The target is the ElaA protein from Flavobacteriales.

Target sequence: MPKSSNDLYKFILKKFNQLTVNELYNLLRLRNEVFIVEQKCPYQDLDNKDYKAHHLLIYKEEKLVAYSRIFPEKVSFNEASIGRIIVCKELRSTGLGKILMKKSIESLFAIHGEQPIRIGAQFYAVPFYKKFGFETDGDIYLEDHIEHIEMIRKIY

Starting minibinder: QRFASEETIKEGFRQVLYFVTEEEEGEAFEAFVDEFVEENFEDLLDILDEESYELLANVKTEEDLAKLAEEIGEDVFDLAFDYLLSKLPQ

In silico complex, binder last:
């Protein structure tokens, strides 16, 4: 593997109260850009759960380029979870999504210990999340007219 | 050496993605794969070198596909996953 791509990213992992004002603004701006502006979908992204999360921010050259929100048990699901998974538009097609997913799982374990992780996934994304150790769990459901299914990554 | 048709190359990329995801066919997933290959064809072509192009253009068996996926499967998966993240609401 070329070493240049990993040397270019800076990872920040902080609880909500540890974020600087600028870090908080940057991550919320990125979430708004991707989930609302790009997807043209009125969506209340500020769901009052950010206070309960660790926030993983990935920077390249002082720009926030990827983000995820990490929860302990009993916030979104009985299990710990990862959500708000974003790669900025300009770095899609670079493999950053894989880096983000791996780092999110590692970070969750570092904070909360090794344990099962649950996510909600669009149904057509299932084959991709399986490569990170997730398996489907439960029934298909509709959210915003799109099929979803919960997936769980177990400890074996 | 001959150049394969565009459709042959696109089908090769679809087969690689099916192989690396280990997914059986399904309408929603097939639709995503078709869209991904069409929308990202130029980027997909950039993954190929002369050797992997020849493998892709001449895939006939599952052993051929496994060898091709060993060469380019990670790159195809990474591109597809980044594309997927651009399409997902969370």
């Amino acid at each position: 593997m070329p070493k240049s791509s990993n040397d270019l990213y800076k990872f920040i992992l902080k609880k909500f109260n540890q974020l600087t004002v600028n870090e908080l603004y940057n991550l919320l701006r990125l979430r708004n850009e991707v989930f609302i502006v790009e997807q043209k979908c009125p969506y209340q992204d500020l769901d009052n759960k950010d206070y309960k999360a660790h926030h993983l921010l990935i920077y390249k050259e002082e720009k926030l380029v990827a983000y995820s929100r990490i929860f302990p048990e009993k916030v979104s699901f009985n299990e710990a979870s990862i959500g708000r998974i974003i790669v900025c538009k300009e770095l899609r097609s670079t493999g950053l999504g894989k880096i983000l997913m791996k780092k999110s799982i590692e970070s969750l374990f570092a904070i909360h210990g090794e344990q099962p992780i649950r996510i909600g996934a669009q149904f057509y994304a299932v084959p991709f999340y399986k490569k990170f150790g997730f398996e489907t769990d439960g029934d298909i459901y509709l959210e915003d007219h799109i099929e979803h299914i919960e997936m769980i990554r177990k400890i074996y | 050496q001959r150049f394969a048709s565009e459709e042959t190359i696109k089908e090769g990329f679809r087969q690689v993605l099916y192989f690396v995801t280990e997914e059986e066919e399904g309408e929603a997933f097939e639709a995503f794969v078709d869209e991904f290959v069409e929308e990202n064809f130029e980027d997909l072509l950039d993954i190929l070198d002369e050797e992997s192009y020849e493998l892709l253009a001449n895939v006939k068996t599952e052993e051929d596909l496994a060898k091709l996926a060993e060469e380019i499967g990670e790159d195809v998966f990474d591109l597809a996953f980044d594309y997927l993240l651009s399409k997902l609401p969370q």

All structures here are predicted, and every change in binding is a computational model's assessment of those structures rather than a measurement.

Round 1 tests L85Y in helix 4 of the binder, and the variant scores below the starting design, which serves as the reference. The binder's Leu85 rests against the target's Ile85 and Gly97. Tyrosine keeps the Ile85 contact and hydrogen-bonds to target Tyr129, but leaves Gly97. Meanwhile, binder Phe81 loses touch with Tyr129, and binder Leu88 loses its backbone hydrogen bond to target Gln39. The larger ring may disturb neighboring packing by more than its new bond repays.

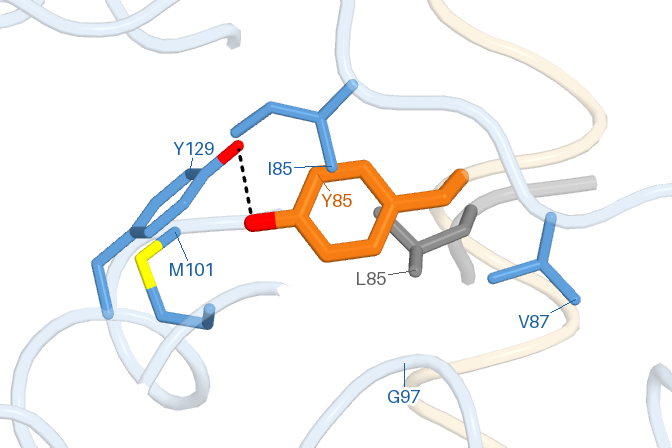
L85Y, with the old side chain in gray, the new one in orange, and target residues including Ile85, Gly97 and Tyr129 in blue. Dashes in these pictures mark polar contacts in a single prediction; a bond that most other predictions lack is treated as absent in the text.

Round 2 puts alanine at the same position, and L85A is predicted to be neutral. The small side chain trades the target's Ile85 and Gly97 for Val87, so leucine's full bulk seems dispensable. The bond from binder Leu88 to Gln39 disappears here too, which suggests that its loss alone does not explain the tyrosine result.

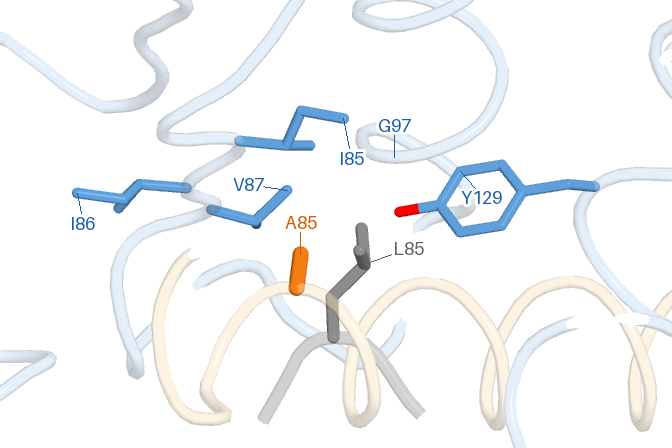
L85A beside target Ile85, Val87 and Gly97.

With L85I in round 3, the design scores level with the reference. Isoleucine lies against target Ile85 and Val87, binder Ala28 and Phe29 gain contact with target Tyr124, and the Gln39 bond is again absent. This nonpolar patch appears to accept aliphatic side chains of different sizes. Leucine is retained.

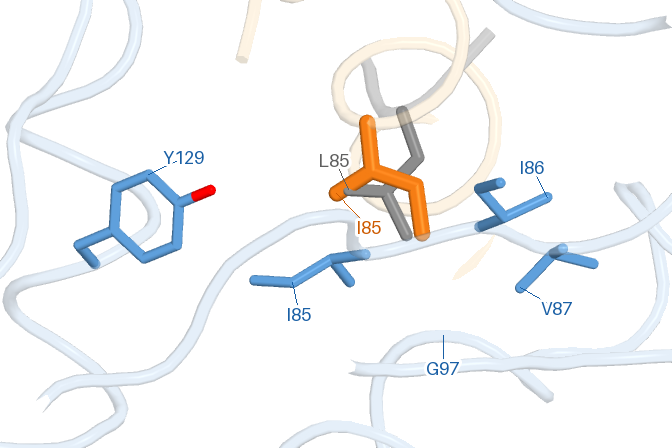
L85I near target Ile85, Val87 and Gly97.

Round 4 makes E23D in the loop after the binder's helix 1, and the calculation is indifferent to it. Glu23 leans on target Pro127, whereas the shorter aspartate keeps the charge but only grazes the proline. That contact probably contributes little.

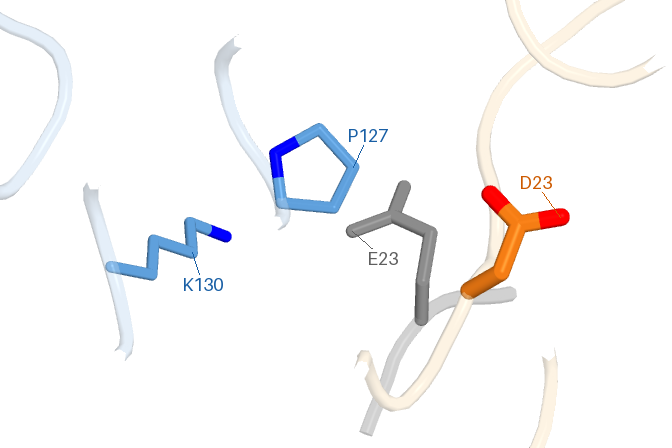
E23D with target Pro127 and Lys130.

P89S, in the binder's C-terminal loop, leaves predicted binding essentially unchanged in round 5. Both proline and serine just brush target Gln122, and binder Phe29 picks up a contact with Tyr124. The rigid proline ring does not seem essential to this tail.

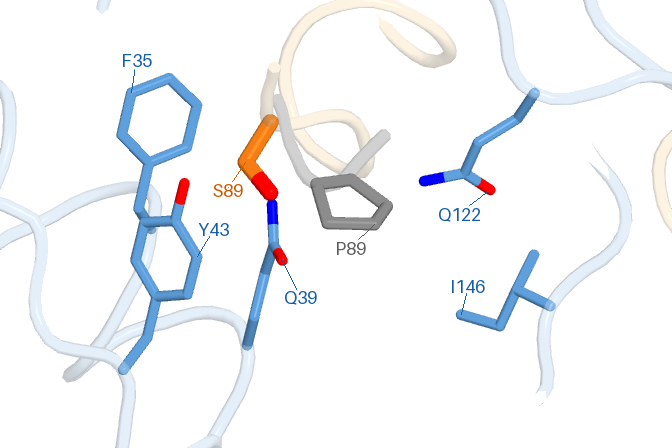
P89S among target Phe35, Gln39, Tyr43 and Gln122.

Round 6 introduces T21K in helix 1 and gives a poorer predicted binder. Lysine touches target Pro127, as threonine does, but other contacts slip. Binder Val20 loses its backbone hydrogen bond to target Lys131, binder Glu23 leaves Pro127, and binder Asp78 leaves Gly95. A long, positive side chain may fit badly against a proline ring with the target's Lys130 and Lys131 nearby.

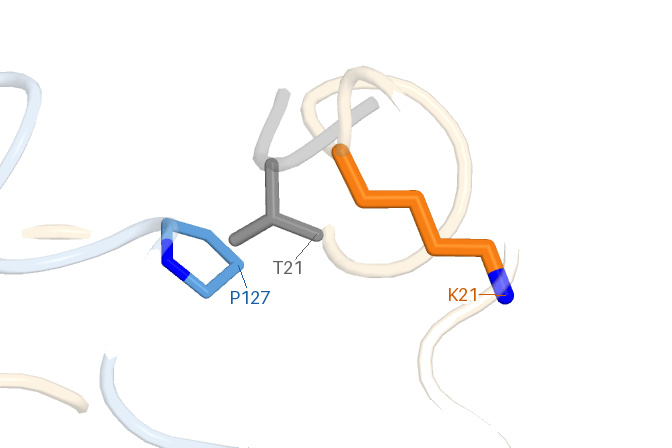
T21K at target Pro127, with the old binder laid onto the new pose.

In round 7, L84D in helix 4 is disfavored by the calculation. Leu84 sits against the target's Tyr124, Ala125 and Phe128, a largely hydrophobic surface. Aspartate stays near both rings and hydrogen-bonds to Tyr124, and binder Ala28 also meets that tyrosine, but the Ala125 contact is gone. The cost of stripping water from a carboxylate here probably outweighs the new bond.

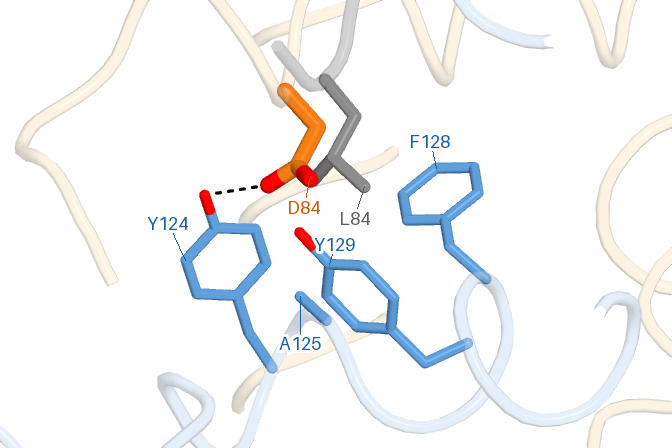
L84D against target Tyr124, Ala125 and Phe128.

Round 8 combines E23R, E74W and L84K, and the variant scores far below the reference. No reliable pose emerges, so only the old contacts can guide an explanation. The mutations reverse the charge beside target Pro127, remove the salt bridge from Glu74 in helix 4 to target Lys98, and put a charge where Leu84 covers Tyr124 and Phe128. Any of these could hurt, and their effects cannot be separated.

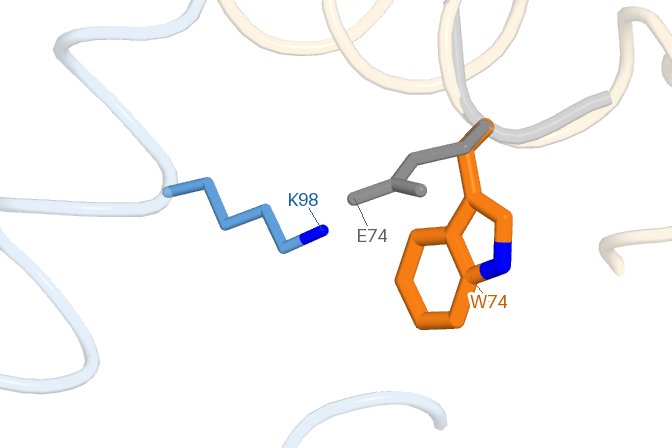
E74W near target Lys98, with the variant laid onto the earlier design's pose.

D78I, F81M and L84V, all in helix 4, come together in round 9 and are predicted to be strongly deleterious. The model cannot place this variant with confidence. In the reference, Asp78 touches target Gly95 and pairs with Lys98, while Phe81 nestles among Gly97, Lys98, Met101, Phe128, Tyr129 and Phe132. Isoleucine cannot form the salt bridge, methionine lacks the flat ring, and valine has less reach than Leu84. Hydrophobicity alone thus seems insufficient, although no single mutation can be blamed.

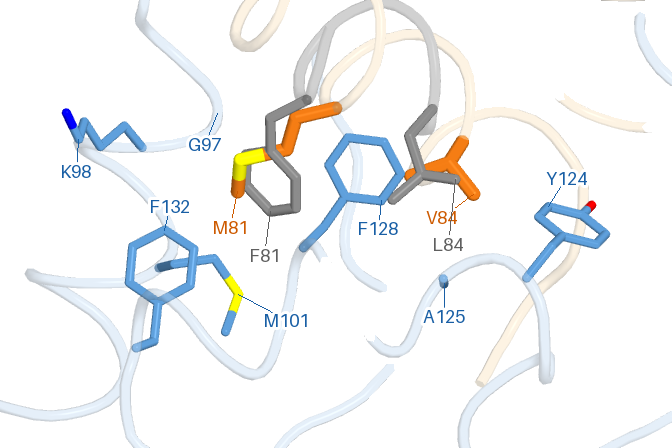
F81M and L84V with target Met101, Tyr124, Phe128 and Phe132.

Round 10 brings V20A, E23D and L84P, producing a much poorer predicted binder whose position on the target is uncertain. E23D is neutral alone, which points toward the other mutations or the combination. Val20 in helix 1 bonds to target Lys131 through its backbone, as alanine could in principle. Proline at 84 removes the leucine from the target's aromatic surface and may distort helix 4, making it a plausible but unproven cause.

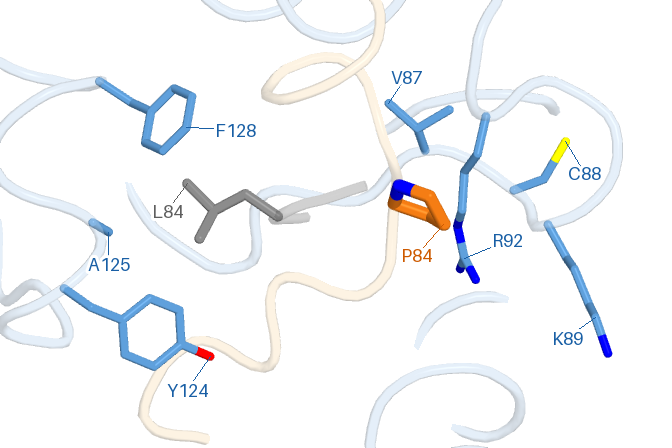
L84P near target Tyr124, Ala125 and Phe128, with the variant laid onto the earlier design's pose.

The calculation disfavors D82N, the helix 4 mutation of round 11. Asp82 lies against target Arg92 and hydrogen-bonds to the backbone of Ser93, Thr94, Gly95 and Gly97, where a loop runs into a helix. Such a cradle of backbone NH groups is well suited to a negative charge. Asparagine gives up those bonds, binding the Arg92 backbone and touching Val87 instead.

Its neighbors shift as well. Binder Asp78 gains a bond to the Gly95 backbone and Leu79 meets Arg92, while binder Phe81, Ser86 and Leu88 lose their links to Lys98, Arg92 and Gln39, respectively. Since the two side chains are almost the same size, the carboxylate itself is probably what matters.

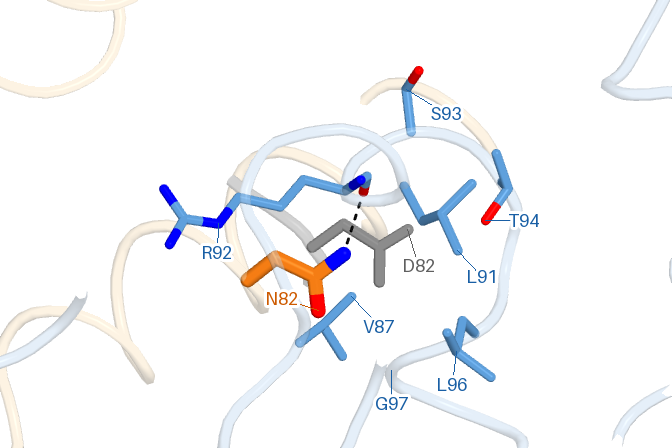
D82N beside target Arg92, Ser93, Thr94 and Gly97.

Round 12 places F32Q in helix 2, and it scores below the reference. Phe32 contacts both Tyr124 and Phe128 of the target, but glutamine keeps only Tyr124. Binder Thr21 gains contact with Phe128, and the bond from Leu88 to Gln39 is lost. A flexible, polar side chain likely covers this aromatic pair less well than a ring does.

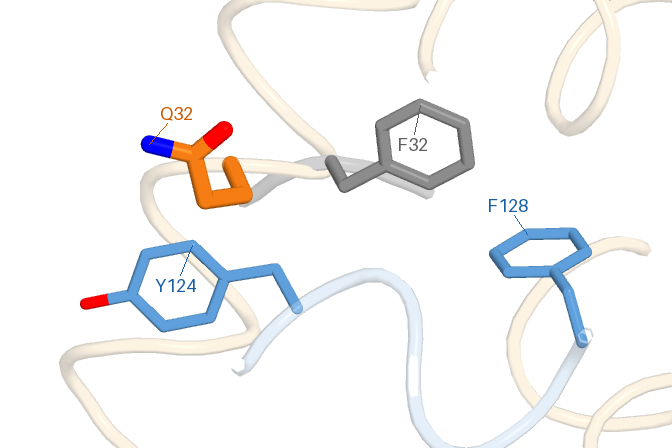
F32Q facing target Tyr124 and Phe128.

F77H, in helix 4, is predicted to be deleterious in round 13. Phe77 lies against target Phe128 and Lys131. Histidine is smaller and more polar, and may be a weaker partner for the phenyl ring and the lysine's hydrocarbon stem. The variant has no dependable pose, so its contacts cannot confirm this.

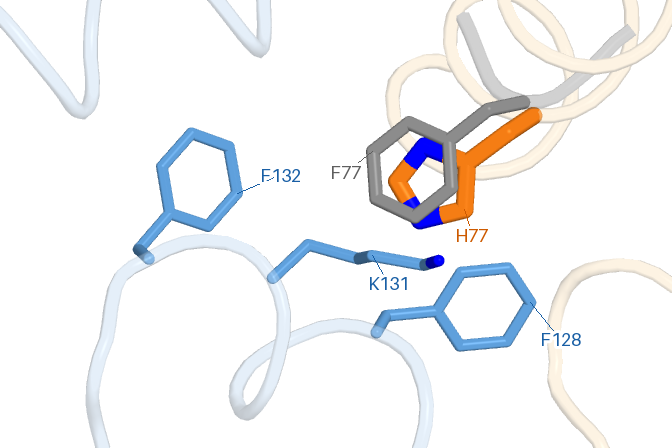
F77H with target Phe128, Lys131 and Phe132.

Round 14 makes L79I in helix 4, which scores above the reference and replaces it. Leucine and isoleucine both rest on target Ser93. The visible difference lies elsewhere, as Asp43 in the binder's helix 2 now hydrogen-bonds to that serine. The earlier branching of isoleucine may leave room for this approach or subtly adjust how the helices sit.

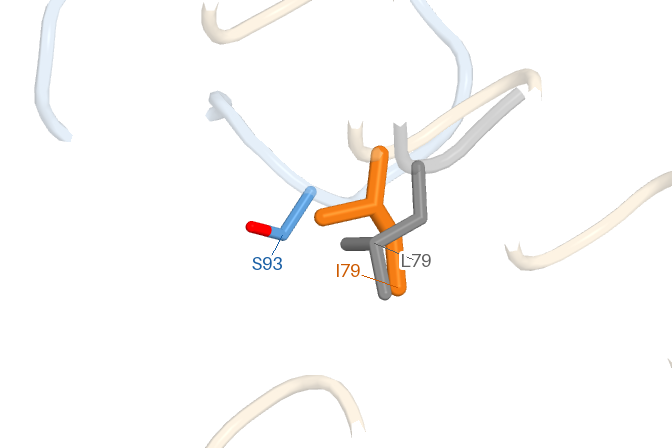
L79I next to target Ser93.

In round 15, T21V is added in helix 1 and is favored by the calculation. Valine preserves threonine's branched shape and its contact with target Pro127, while exchanging a hydroxyl for a methyl group. Binder Glu23 gains a salt bridge to target Lys130, and binder Pro89 settles against Gln122. Taken with the lysine result, this suggests that a compact, nonpolar side chain best suits the proline ring. The reference now carries L79I and T21V.

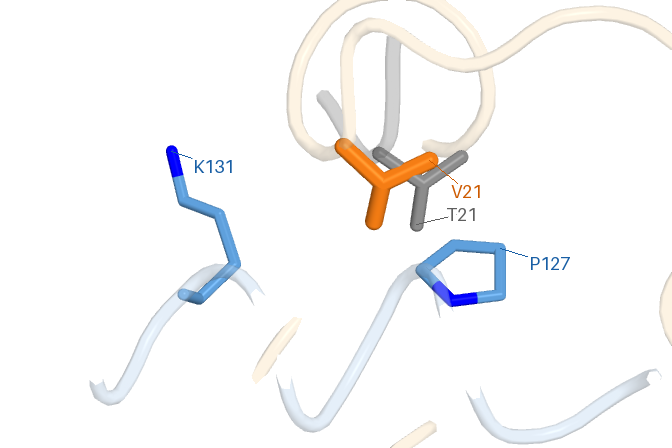
T21V with target Pro127 and Lys131.

Round 16 changes the binder's N-terminus with Q1M, which is predicted to be neutral. Neither glutamine nor methionine makes lasting contact with the target, consistent with a position that has little role in the interface. Gln1 stays.

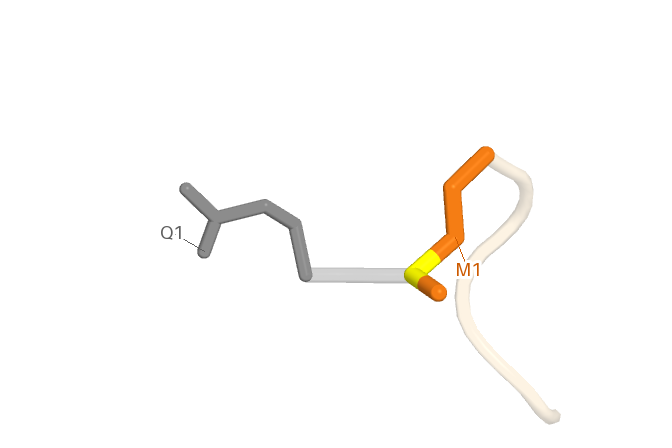
Q1M, with the old binder laid onto the new pose and no target residue close enough to draw.

Round 17 joins A28S and E30Q in helix 2 with Y83F in helix 4, and the result is a better predicted binder. Ala28 only skims target Tyr124, and serine does the same to Phe123 and Tyr124. Positions 30 and 83 have no stable target contact before or after. The Glu23 salt bridge to Lys130 is lost, as are the links from binder Leu88 to Gln39 and from Pro89 to Gln122.

The contacts therefore do not explain the gain. Removing a negative charge or a hydroxyl might affect the binder's own packing or electrostatics, but none of these mutations is tested alone. All three pass into the reference.

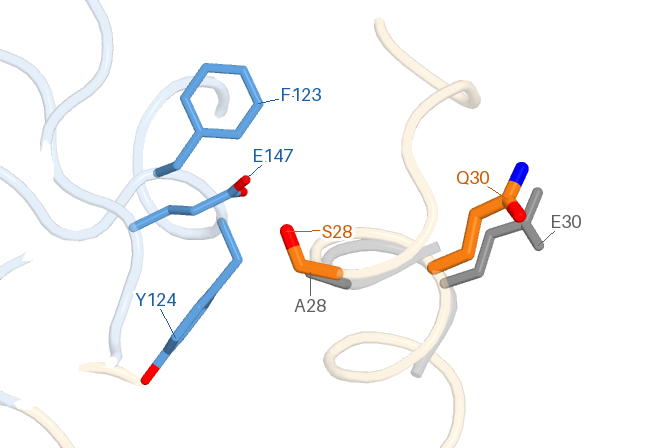
A28S and E30Q, with target Phe123, Tyr124 and Glu147.

L56V, in helix 3, scores below this reference in round 18. Neither residue engages the target, and binder Leu88 even regains its backbone bond to Gln39, so the interface offers no explanation. Valine is smaller and less suited to helices than leucine, and may support the binder's fold less well. Leu56 is kept.

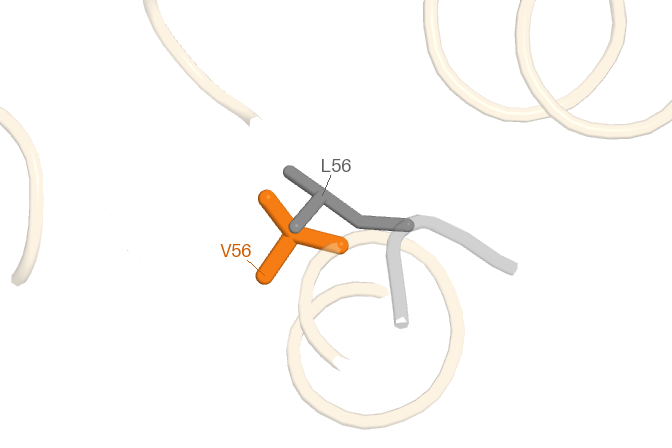
L56V, with no target residue near enough to be shown.

The best design overall is the one from round 17, carrying T21V, A28S, E30Q, L79I and Y83F. It scores far above the starting design, and its interface is predicted with confidence.

Final sequence: QRFASEETIKEGFRQVLYFVVEEEEGESFQAFVDEFVEENFEDLLDILDEESYELLANVKTEEDLAKLAEEIGEDVFDIAFDFLLSKLPQ

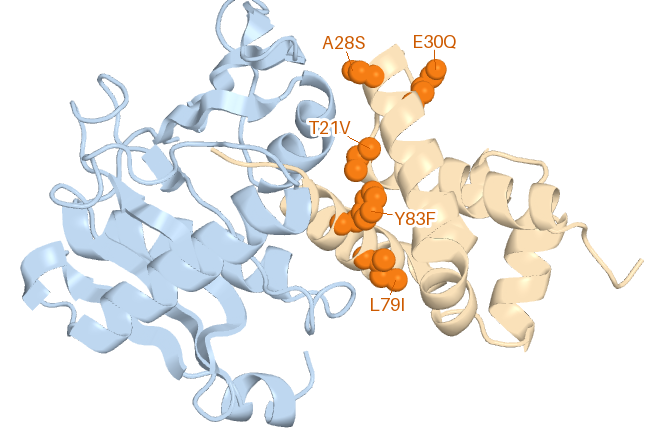
The final complex, with the target in pale blue, the binder in pale orange and side chains that differ from the start as orange spheres.

On this target, the predictions favor a binder that covers the hydrophobic surface around Phe128 and places a carboxylate against the backbone from Ser93 to Gly97. Helix 4 does both. Binder Asp82 supplies the charge, and even asparagine is a poorer predicted substitute. The binder's Phe32, Phe77 and Leu84 cover target Phe128 and its neighbors, and each is favored over the more polar replacement tested alone. Binder Leu17, Phe29 and Ala80 complete that cover. Phe81 has the most extensive packing, and Glu74 and Asp78 pair with target Lys98, though these three are changed only in combinations and their individual importance remains an inference.

Around the edges, the calculation prefers compact, nonpolar, branched side chains, with Val21 on target Pro127 and Ile79 on Ser93, where binder Asp43 adds a hydrogen bond. Binder position 85 accepts alanine, isoleucine or leucine, and positions 1, 23 and 89 tolerate the single substitutions tried. The predictions argue against tyrosine at 85, lysine at 21, and trading hydrophobic packing at 84 for a charged hydrogen-bond partner. They also favor keeping Leu56 and the combination of Ser28, Gln30 and Phe83, even though these residues make little or no contact with the target.